# Editing an antibody Fv against ribosomal protein L29

The target is 50S ribosomal protein L29 from Prochlorococcus: MLNKKMKSPTEEEFEESIKELSEYKNRLEKEVVTISQKLKIPQRKIESIVNSHQELNKIKIILSKLYKQKENATSNLLL

The starting binder is an antibody Fv: VH: QVQLVESGAEVKKPGSSVKVSCKASGGTFKPLIISWVRQAPGRGLEWMGRFNPSKGATNYAQNFPGRVTITADKSTSTVYMELRSLTSDDTAVYYCARIGYAGSLAVWGQGTMVTVSS VL: AIRMTQSPSTLSASVGDRVTITCRASQTPTYYLAWYQQKPGKAPKLLIYDTSIRRSGVPSRFSGSGSGTEFTLTISSLQPDDFATYYCQQISKKGWSTFGQGTRLEIK

A model of the two together, with the target as the first chain:
Amino acid sequence: MLNKKMKSPTEEEFEESIKELSEYKNRLEKEVVTISQKLKIPQRKIESIVNSHQELNKIKIILSKLYKQKENATSNLLL
Amino acid sequence: QVQLVESGAEVKKPGSSVKVSCKASGGTFKPLIISWVRQAPGRGLEWMGRFNPSKGATNYAQNFPGRVTITADKSTSTVYMELRSLTSDDTAVYYCARIGYAGSLAVWGQGTMVTVSS
Amino acid sequence: AIRMTQSPSTLSASVGDRVTITCRASQTPTYYLAWYQQKPGKAPKLLIYDTSIRRSGVPSRFSGSGSGTEFTLTISSLQPDDFATYYCQQISKKGWSTFGQGTRLEIK
Repeated sequence: MLNKKMKSPTEEEFEESIKELSEYKNRLEKEVVTISQKLKIPQRKIESIVNSHQELNKIKIILSKLYKQKENATSNLLL
Repeated sequence: QVQLVESGAEVKKPGSSVKVSCKASGGTFKPLIISWVRQAPGRGLEWMGRFNPSKGATNYAQNFPGRVTITADKSTSTVYMELRSLTSDDTAVYYCARIGYAGSLAVWGQGTMVTVSS
Repeated sequence: AIRMTQSPSTLSASVGDRVTITCRASQTPTYYLAWYQQKPGKAPKLLIYDTSIRRSGVPSRFSGSGSGTEFTLTISSLQPDDFATYYCQQISKKGWSTFGQGTRLEIK
């Protein structure tokens, strides 16, 4: 492990990063809905816009990976 | 995937206690944070508490003041919930569940019916 | 403790309908929010965690949204398998939790 800093994040560091990204996701989704409502887009179409929103979907994928990484780090402590 | 298997149904008298077990099986052992949830017949889900056996930390719902104790036996991968001073209002199905992503309850036991005859 | 109030308590709908179930928290902030589906005689099934992330295997017709004190579960086109009771769950930072009282979704 020469000069390689293989530092796994702690459970607390994972949780902090997850929570910041989760809060950003929620604000972005609220903004997309609010703007769509102000543009008088029908509610069914707003749902489609949110579900197909590229940045929101990317964030949700990253969150899913972070949740998995957090769980795996805890499991490694037992093995 | 870890599976949760609960102990069998119980019939209890008012004033007694019940201890329900929740055994983790099927797969690689992991640190498990277990939550207990009950449901009276025809009623909604009621959160009872959680236990993190790795940290020894517990949180108990205030709806059960001093009546609930959650313990674990790591050697058998089993978590126990004891409810004391039973009344007929405690007749319910008792679920154990493993806490997963974002504190959600991803894996559930089959439920244990506890009947308190009045 | 944070109280979670679901509305409506019962909802009658037909296959193909769009349905929305609302969950309101008595105070902010709710740290995490999850949604569950339960059929009679069965344990609850996790649908959505972290407000809007679908669990693997949950159909895309289920979506969640919300922030602050108001959260929604939407089924975009109701299927026969979706008639069930739905619960929200708030999860606090320190692991305390409460469930909403439930919404029973019935066939019209």

The site is helical. At the start, VH Y101, VH A102, VL Y49 and VL D50 gather around target Y67, VH R98 pairs with target E71, and VL I53 rests against target K60 and L63. Binder residues carry VH or VL throughout, and unprefixed residues are the target's. Numbering is sequential along each chain.

All structures and binding outcomes here are computed, not measured.

## Trial 1: VH R98Y + VH Y101N + VL Y31Q

What happens when a CDR-H3 arginine becomes tyrosine, and tyrosines in CDR-H3 and CDR-L1 become amides? Predicted affinity increases, and this becomes the parent sequence.

VH Y101 lay against Y67, K68 and E71. The smaller asparagine stays on Y67 and hydrogen-bonds to E71, whose salt bridge with VH R98 is gone. The binder shifts: VL positions 31 and 32 give up their hydrogen bonds to E15, while VL S52 reaches K60 and VL S67 reaches K30. Smaller side chains may allow a better seating, but no edit can be credited alone.

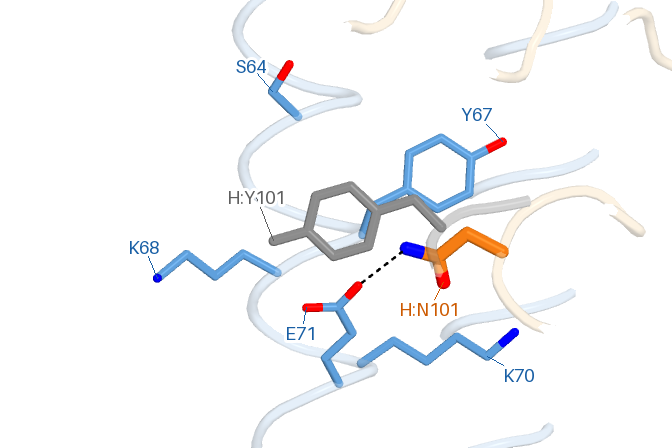
VH Y101N, with the old side chain gray, the new one orange, and target S64, Y67, K68, K70 and E71 blue. Dashes in these pictures mark polar contacts in a single prediction; the text follows the consensus of the predictions, so the two can differ.

## Trial 2: VH N101S + VL S52D

How does the design fare with serine in CDR-H3 and aspartate in CDR-L2? The predicted loss is large, so the parent sequence stays.

The variant cannot be placed reliably, leaving only the old contacts as clues. Serine may be too short to reach E71 as VH N101 did, and aspartate adds a charge where VL S52 lay against K60.

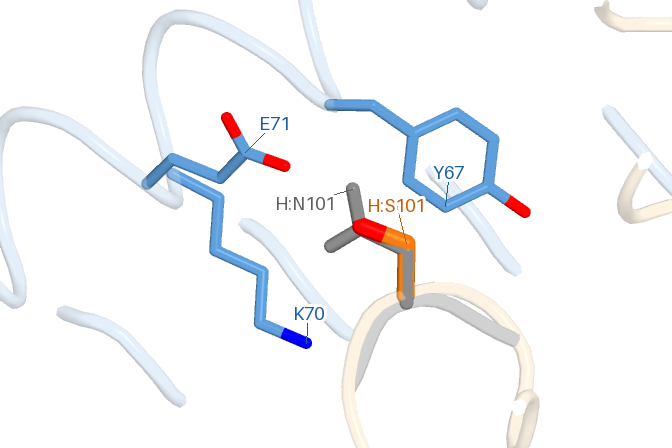
VH N101S overlaid on the parent's pose, near target Y67, K70 and E71.

## Trial 3: VL Y49L + VL T51A

What follows from trimming a framework tyrosine and a nearby CDR-L2 threonine? The pair is predicted to stabilize the complex and joins the parent sequence.

Leucine keeps the tyrosine's packing against Y67 with less bulk, and alanine, like threonine, only grazes K25. As the binder shifts, VH N101 moves its hydrogen bond from E71 to the Y67 backbone, VL R55 forms a salt bridge with E71, and VL S67 leaves K30. The benefit may come from this rearrangement.

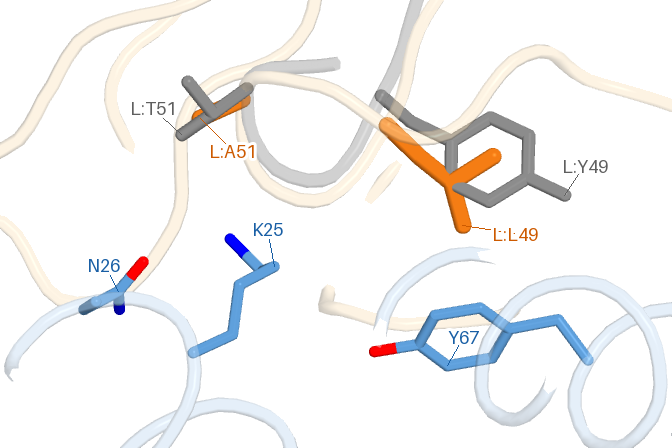
VL Y49L + VL T51A beside target K25, N26 and Y67.

## Trial 4: VH G26S + VH N101K

How do serine in CDR-H1 and lysine in CDR-H3 compare with the parent sequence? Predicted affinity is lower, and neither is kept.

In a shifted pose, the lysine still lies against Y67 and gains a salt bridge to E15, but lacks the asparagine's bond to the Y67 backbone. VH position 26 loses its faint touch on L78. An exposed ion pair may not repay the lost hydrogen bond.

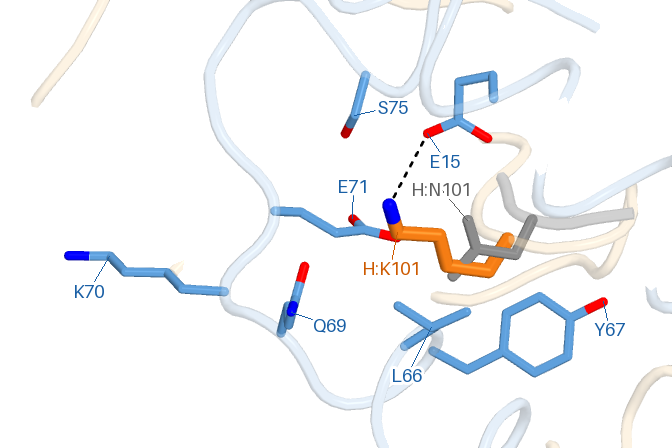
VH N101K with target residues including E15, Y67, K70 and E71.

## Trial 5: VH G27F + VH T28R + VH F29W

What does enlarging three consecutive CDR-H1 residues do? Predicted affinity is essentially unchanged, and the parent sequence stands.

VH G27 and VH T28 only brushed the target's C-terminal end, and VH F29 had no lasting contact. Now the new phenylalanine grazes T74, while arginine and tryptophan find no steady partner. The added bulk apparently buries little.

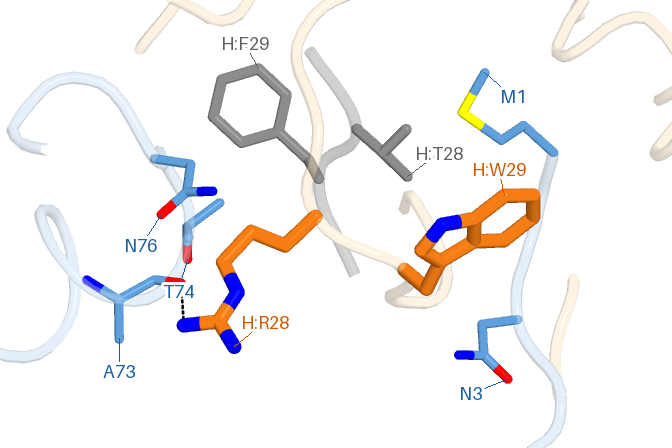
VH T28R + VH F29W near target M1, N3, A73, T74 and N76, with the old binder overlaid on the new pose.

## Trial 6: VH T28M + VH A102I + VL S52Q

What if side chains grow in CDR-H1, CDR-H3 and CDR-L2 together? Predicted affinity decreases sharply, and the edits are dropped.

No dependable structure emerges. In the parent, VH A102 sits against Y67 and VL S52 against K60, so larger residues may crowd these spots. Peripheral VH T28 is a less likely cause, since its replacement was tolerated in trial 5.

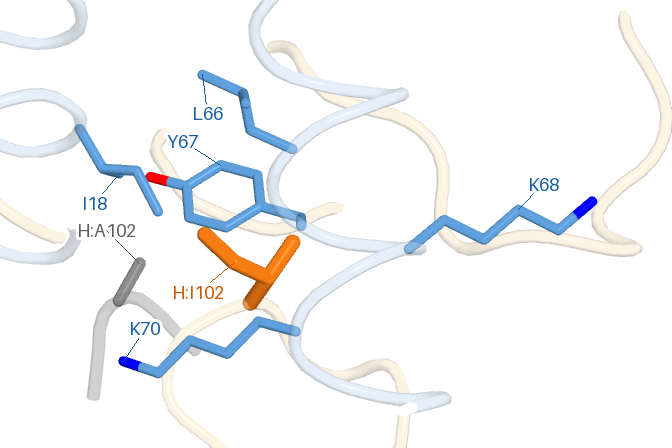
VH A102I overlaid on the parent's pose, near target I18, L66, Y67, K68 and K70.

## Trial 7: VH G26T + VL Q31R

What comes of threonine in CDR-H1 with arginine in CDR-L1? The result is a large predicted loss, and the parent sequence is retained.

The glycine skimmed L78 and the glutamine skimmed K19 and N26; neither replacement holds a contact. The binder shifts, bringing VL R54 to S64 and VL S56 to K68, while VL D50 loses its bonds to S22 and K25. Repulsion between the new arginine and nearby target lysines could contribute.

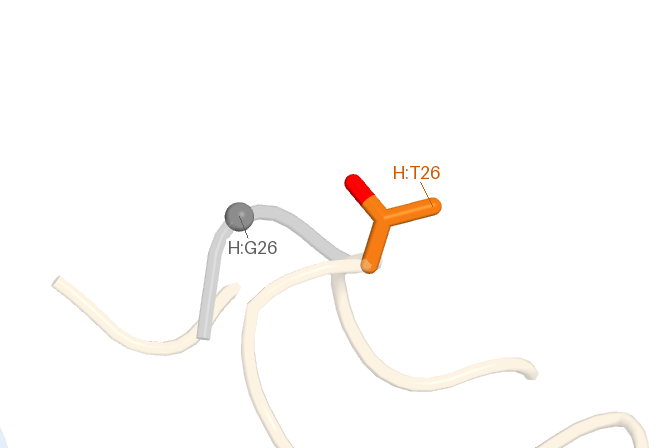
VH G26T, with the old binder overlaid on the new pose and no target residue close enough to draw.

## Trial 8: VH G27L + VH T28I + VH K30N

How does CDR-H1 respond to becoming more hydrophobic and losing a charge? Predicted affinity is much lower, so the edits are set aside.

Isoleucine grazes T74, S75 and L78, about as lightly as threonine touched that stretch. The other two positions lose their slight contacts. The pose also shifts and VL I53 comes off L63, a loss of hydrophobic packing that may matter more than the local changes.

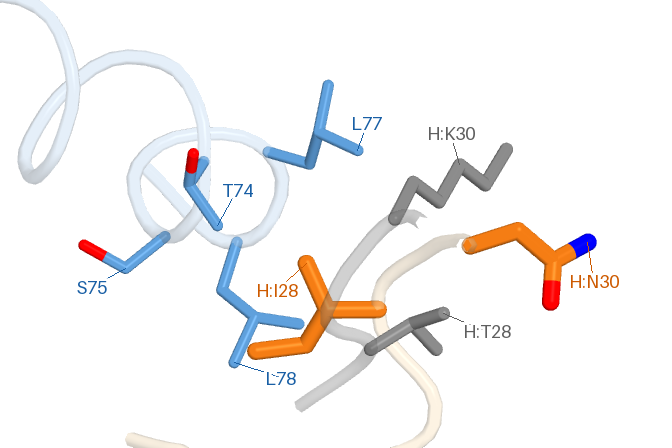
VH T28I + VH K30N beside target T74, S75, L77 and L78.

## Trial 9: VL L49S + VL D50Y + VL R54K

What is the effect of a framework serine, plus tyrosine and lysine in CDR-L2? They are predicted to destabilize the complex severely and are discarded.

The new pose is too uncertain to read. In the parent, VL D50 hydrogen-bonds to S22 and Y67 and holds K25 through a salt bridge and a backbone hydrogen bond. A bulky, neutral tyrosine cannot supply that charge, and serine probably covers Y67 less well than VL L49. VL R54 only grazed S64.

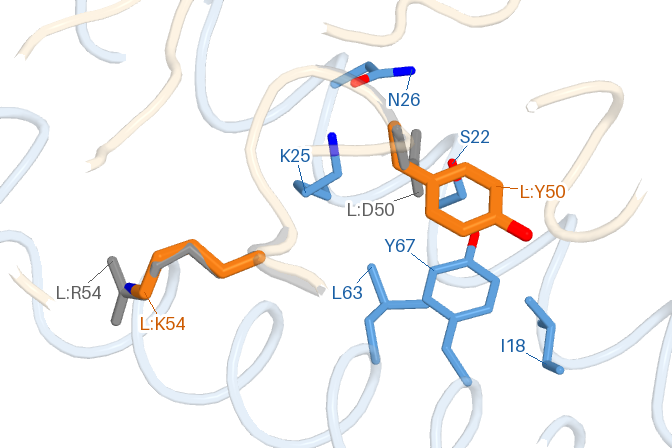
VL D50Y + VL R54K overlaid on the parent's pose, with target residues including S22, K25 and Y67.

## Trial 10: VH G26W + VL D50Q + VL S56M

How does tryptophan in CDR-H1 fare alongside glutamine and methionine in CDR-L2? Predicted affinity decreases steeply, leaving the parent sequence in place.

Glutamine preserves the hydrogen bonds to S22 and Y67 but loses K25. Methionine lies along S64, K65 and K68, where serine only skimmed K68, and tryptophan finds no partner. Although the shifted pose adds hydrogen bonds to K70 and S64, VH A102 leaves Y67 and VL G66 loses its backbone bond to E29. The new contacts seem unable to replace the old.

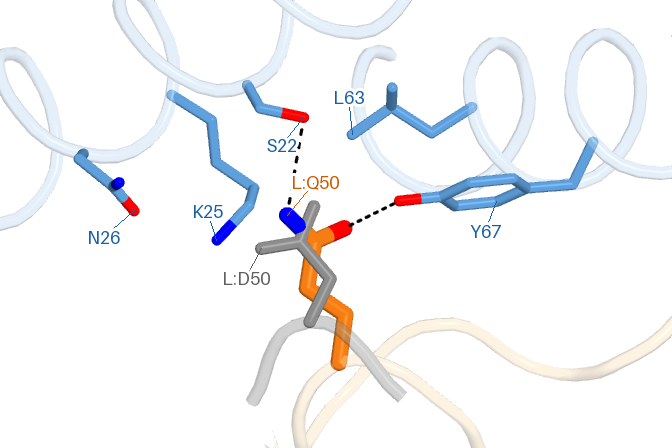
VL D50Q among target S22, K25, N26, L63 and Y67.

## Trial 11: VL R54S + VL S56L

What if only CDR-L2 changes, at two positions that lightly touch the target? A large predicted loss follows, and neither edit is carried forward.

Both positions gain contact: serine makes a backbone hydrogen bond to S64, and leucine rests on K68. VH N101 also bonds to K70. However, the binder shifts, VH A102 leaves Y67, and VL D50 loses hydrogen bonds to S22 and K25. Gripping the edge may pull the binder off the centre.

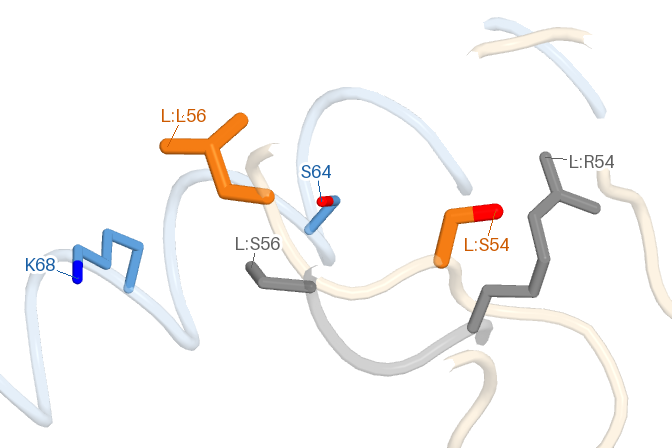
VL R54S + VL S56L beside target S64 and K68.

## Trial 12: VH G27W + VH K30I + VL S56D

What do hydrophobic residues in CDR-H1 and an aspartate in CDR-L2 bring? Predicted affinity is far lower, and the parent sequence remains.

Aspartate might be expected to pair with nearby K68, but there is no trustworthy pose to show this. All three original residues only skimmed the target, so their contacts do not explain the result.

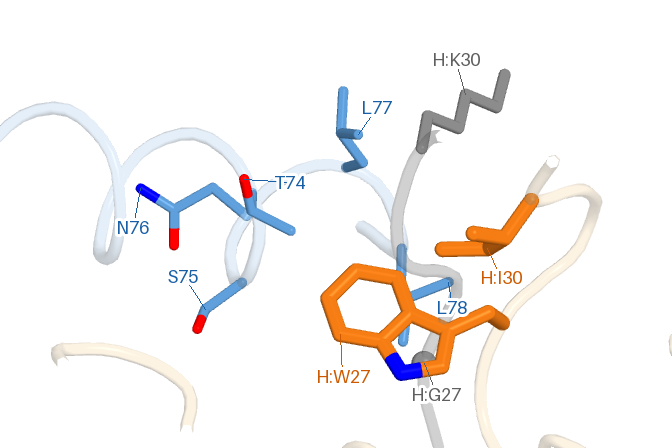
VH G27W + VH K30I overlaid on the parent's pose, near target T74 through L78.

## Trial 13: VH N101M + VH A102F + VL R55Y

What happens with a more hydrophobic CDR-H3 and tyrosine in place of a CDR-L2 arginine? The combination is predicted to destabilize the complex greatly and is not kept.

The binder takes a different pose. Both CDR-H3 residues leave Y67, methionine for S17, E20 and L21, and phenylalanine for a patch including F14, I18, L21 and L66. The salt bridge from VL R55 to E71 disappears. The new hydrophobic packing appears to be a poor exchange.

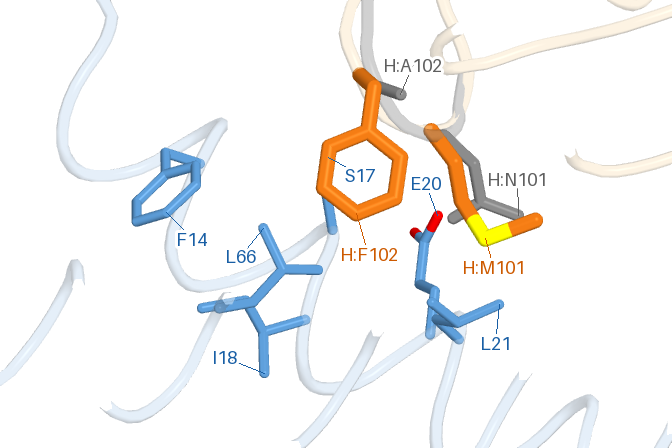
VH N101M + VH A102F near target F14, S17, I18, E20, L21 and L66, with the old binder overlaid on the new pose.

## Trial 14: VL D50G + VL R55I

What follows when two charged CDR-L2 residues become neutral? The predicted loss is large, and both edits are rejected.

The variant has no reliable placement. Glycine and isoleucine cannot form the parent's salt bridges to K25 and E71, which suggests that at least one of these pairings helps position the binder.

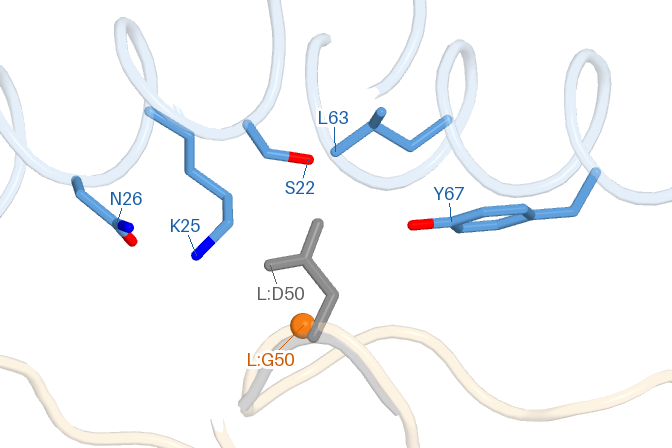
VL D50G with target S22, K25, N26, L63 and Y67.

## Trial 15: VH A102V + VL Y32P + VL S52N

How do valine in CDR-H3, proline in CDR-L1 and asparagine in CDR-L2 combine? Predicted affinity decreases greatly, so the parent sequence holds.

Valine stays on Y67. Asparagine keeps K60 and adds hydrogen bonds to K25 and E29, while VL G66 loses its own bond to E29 and VL S56 settles on K68. Proline grazes N26, whereas tyrosine brushed K19, S22 and Y67. These contacts hardly explain so large a change, though proline may strain its loop.

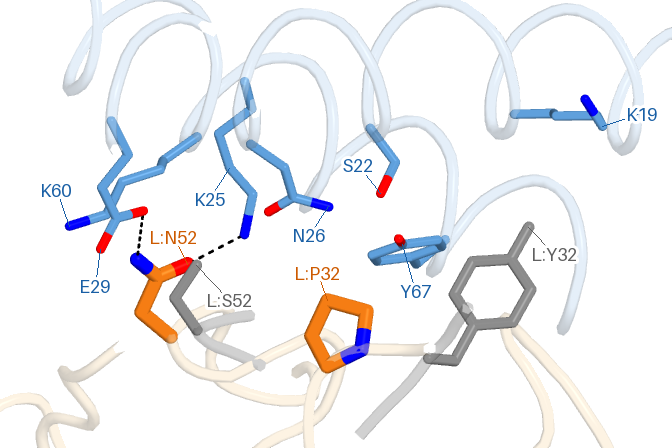
VL Y32P + VL S52N with target residues including K25, N26, E29 and K60.

## The resulting design

The best design comes from trial 3 and carries VH R98Y + VH Y101N + VL Y31Q + VL Y49L + VL T51A. Its predicted affinity is far higher than that of the starting design, and its interface is modelled with moderate confidence.

Its sequence is: VH: QVQLVESGAEVKKPGSSVKVSCKASGGTFKPLIISWVRQAPGRGLEWMGRFNPSKGATNYAQNFPGRVTITADKSTSTVYMELRSLTSDDTAVYYCAYIGNAGSLAVWGQGTMVTVSS VL: AIRMTQSPSTLSASVGDRVTITCRASQTPTQYLAWYQQKPGKAPKLLILDASIRRSGVPSRFSGSGSGTEFTLTISSLQPDDFATYYCQQISKKGWSTFGQGTRLEIK

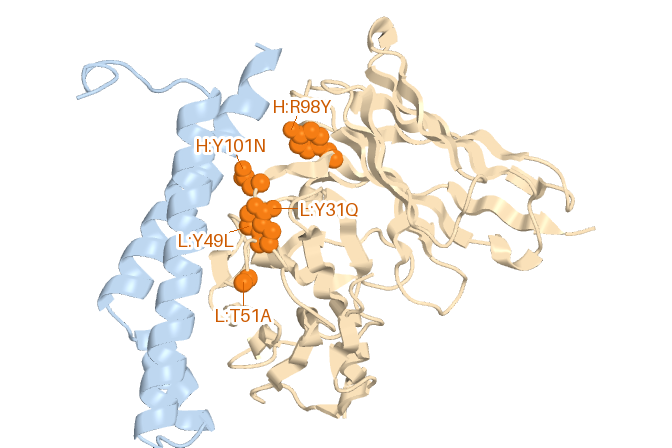
The final complex, with the target pale blue, the binder pale orange and side chains that differ from the start as orange spheres.

## What this target wants

Every trial combines edits, so preferences at single positions are inferences. The predictions favor compact residues around target Y67: an amide at VH 101 that bonds to its backbone, alanine at VH 102, and leucine at VL 49. VL I53 extends this packing to K60, L63 and S64, beside a small serine at VL 52.

They also favor complementary charges on either side, with VL D50 holding K25 while bonding to S22 and Y67, and VL R55 pairing with E71. The backbone of VL G66 adds a hydrogen bond to E29.

The predictions argue against removing those charges or enlarging VH 102, VL 52 or VL 56, and added bulk in CDR-H1 brings no predicted gain. Extra contacts at the rim appear to be worth less than keeping the binder seated on Y67 and K25.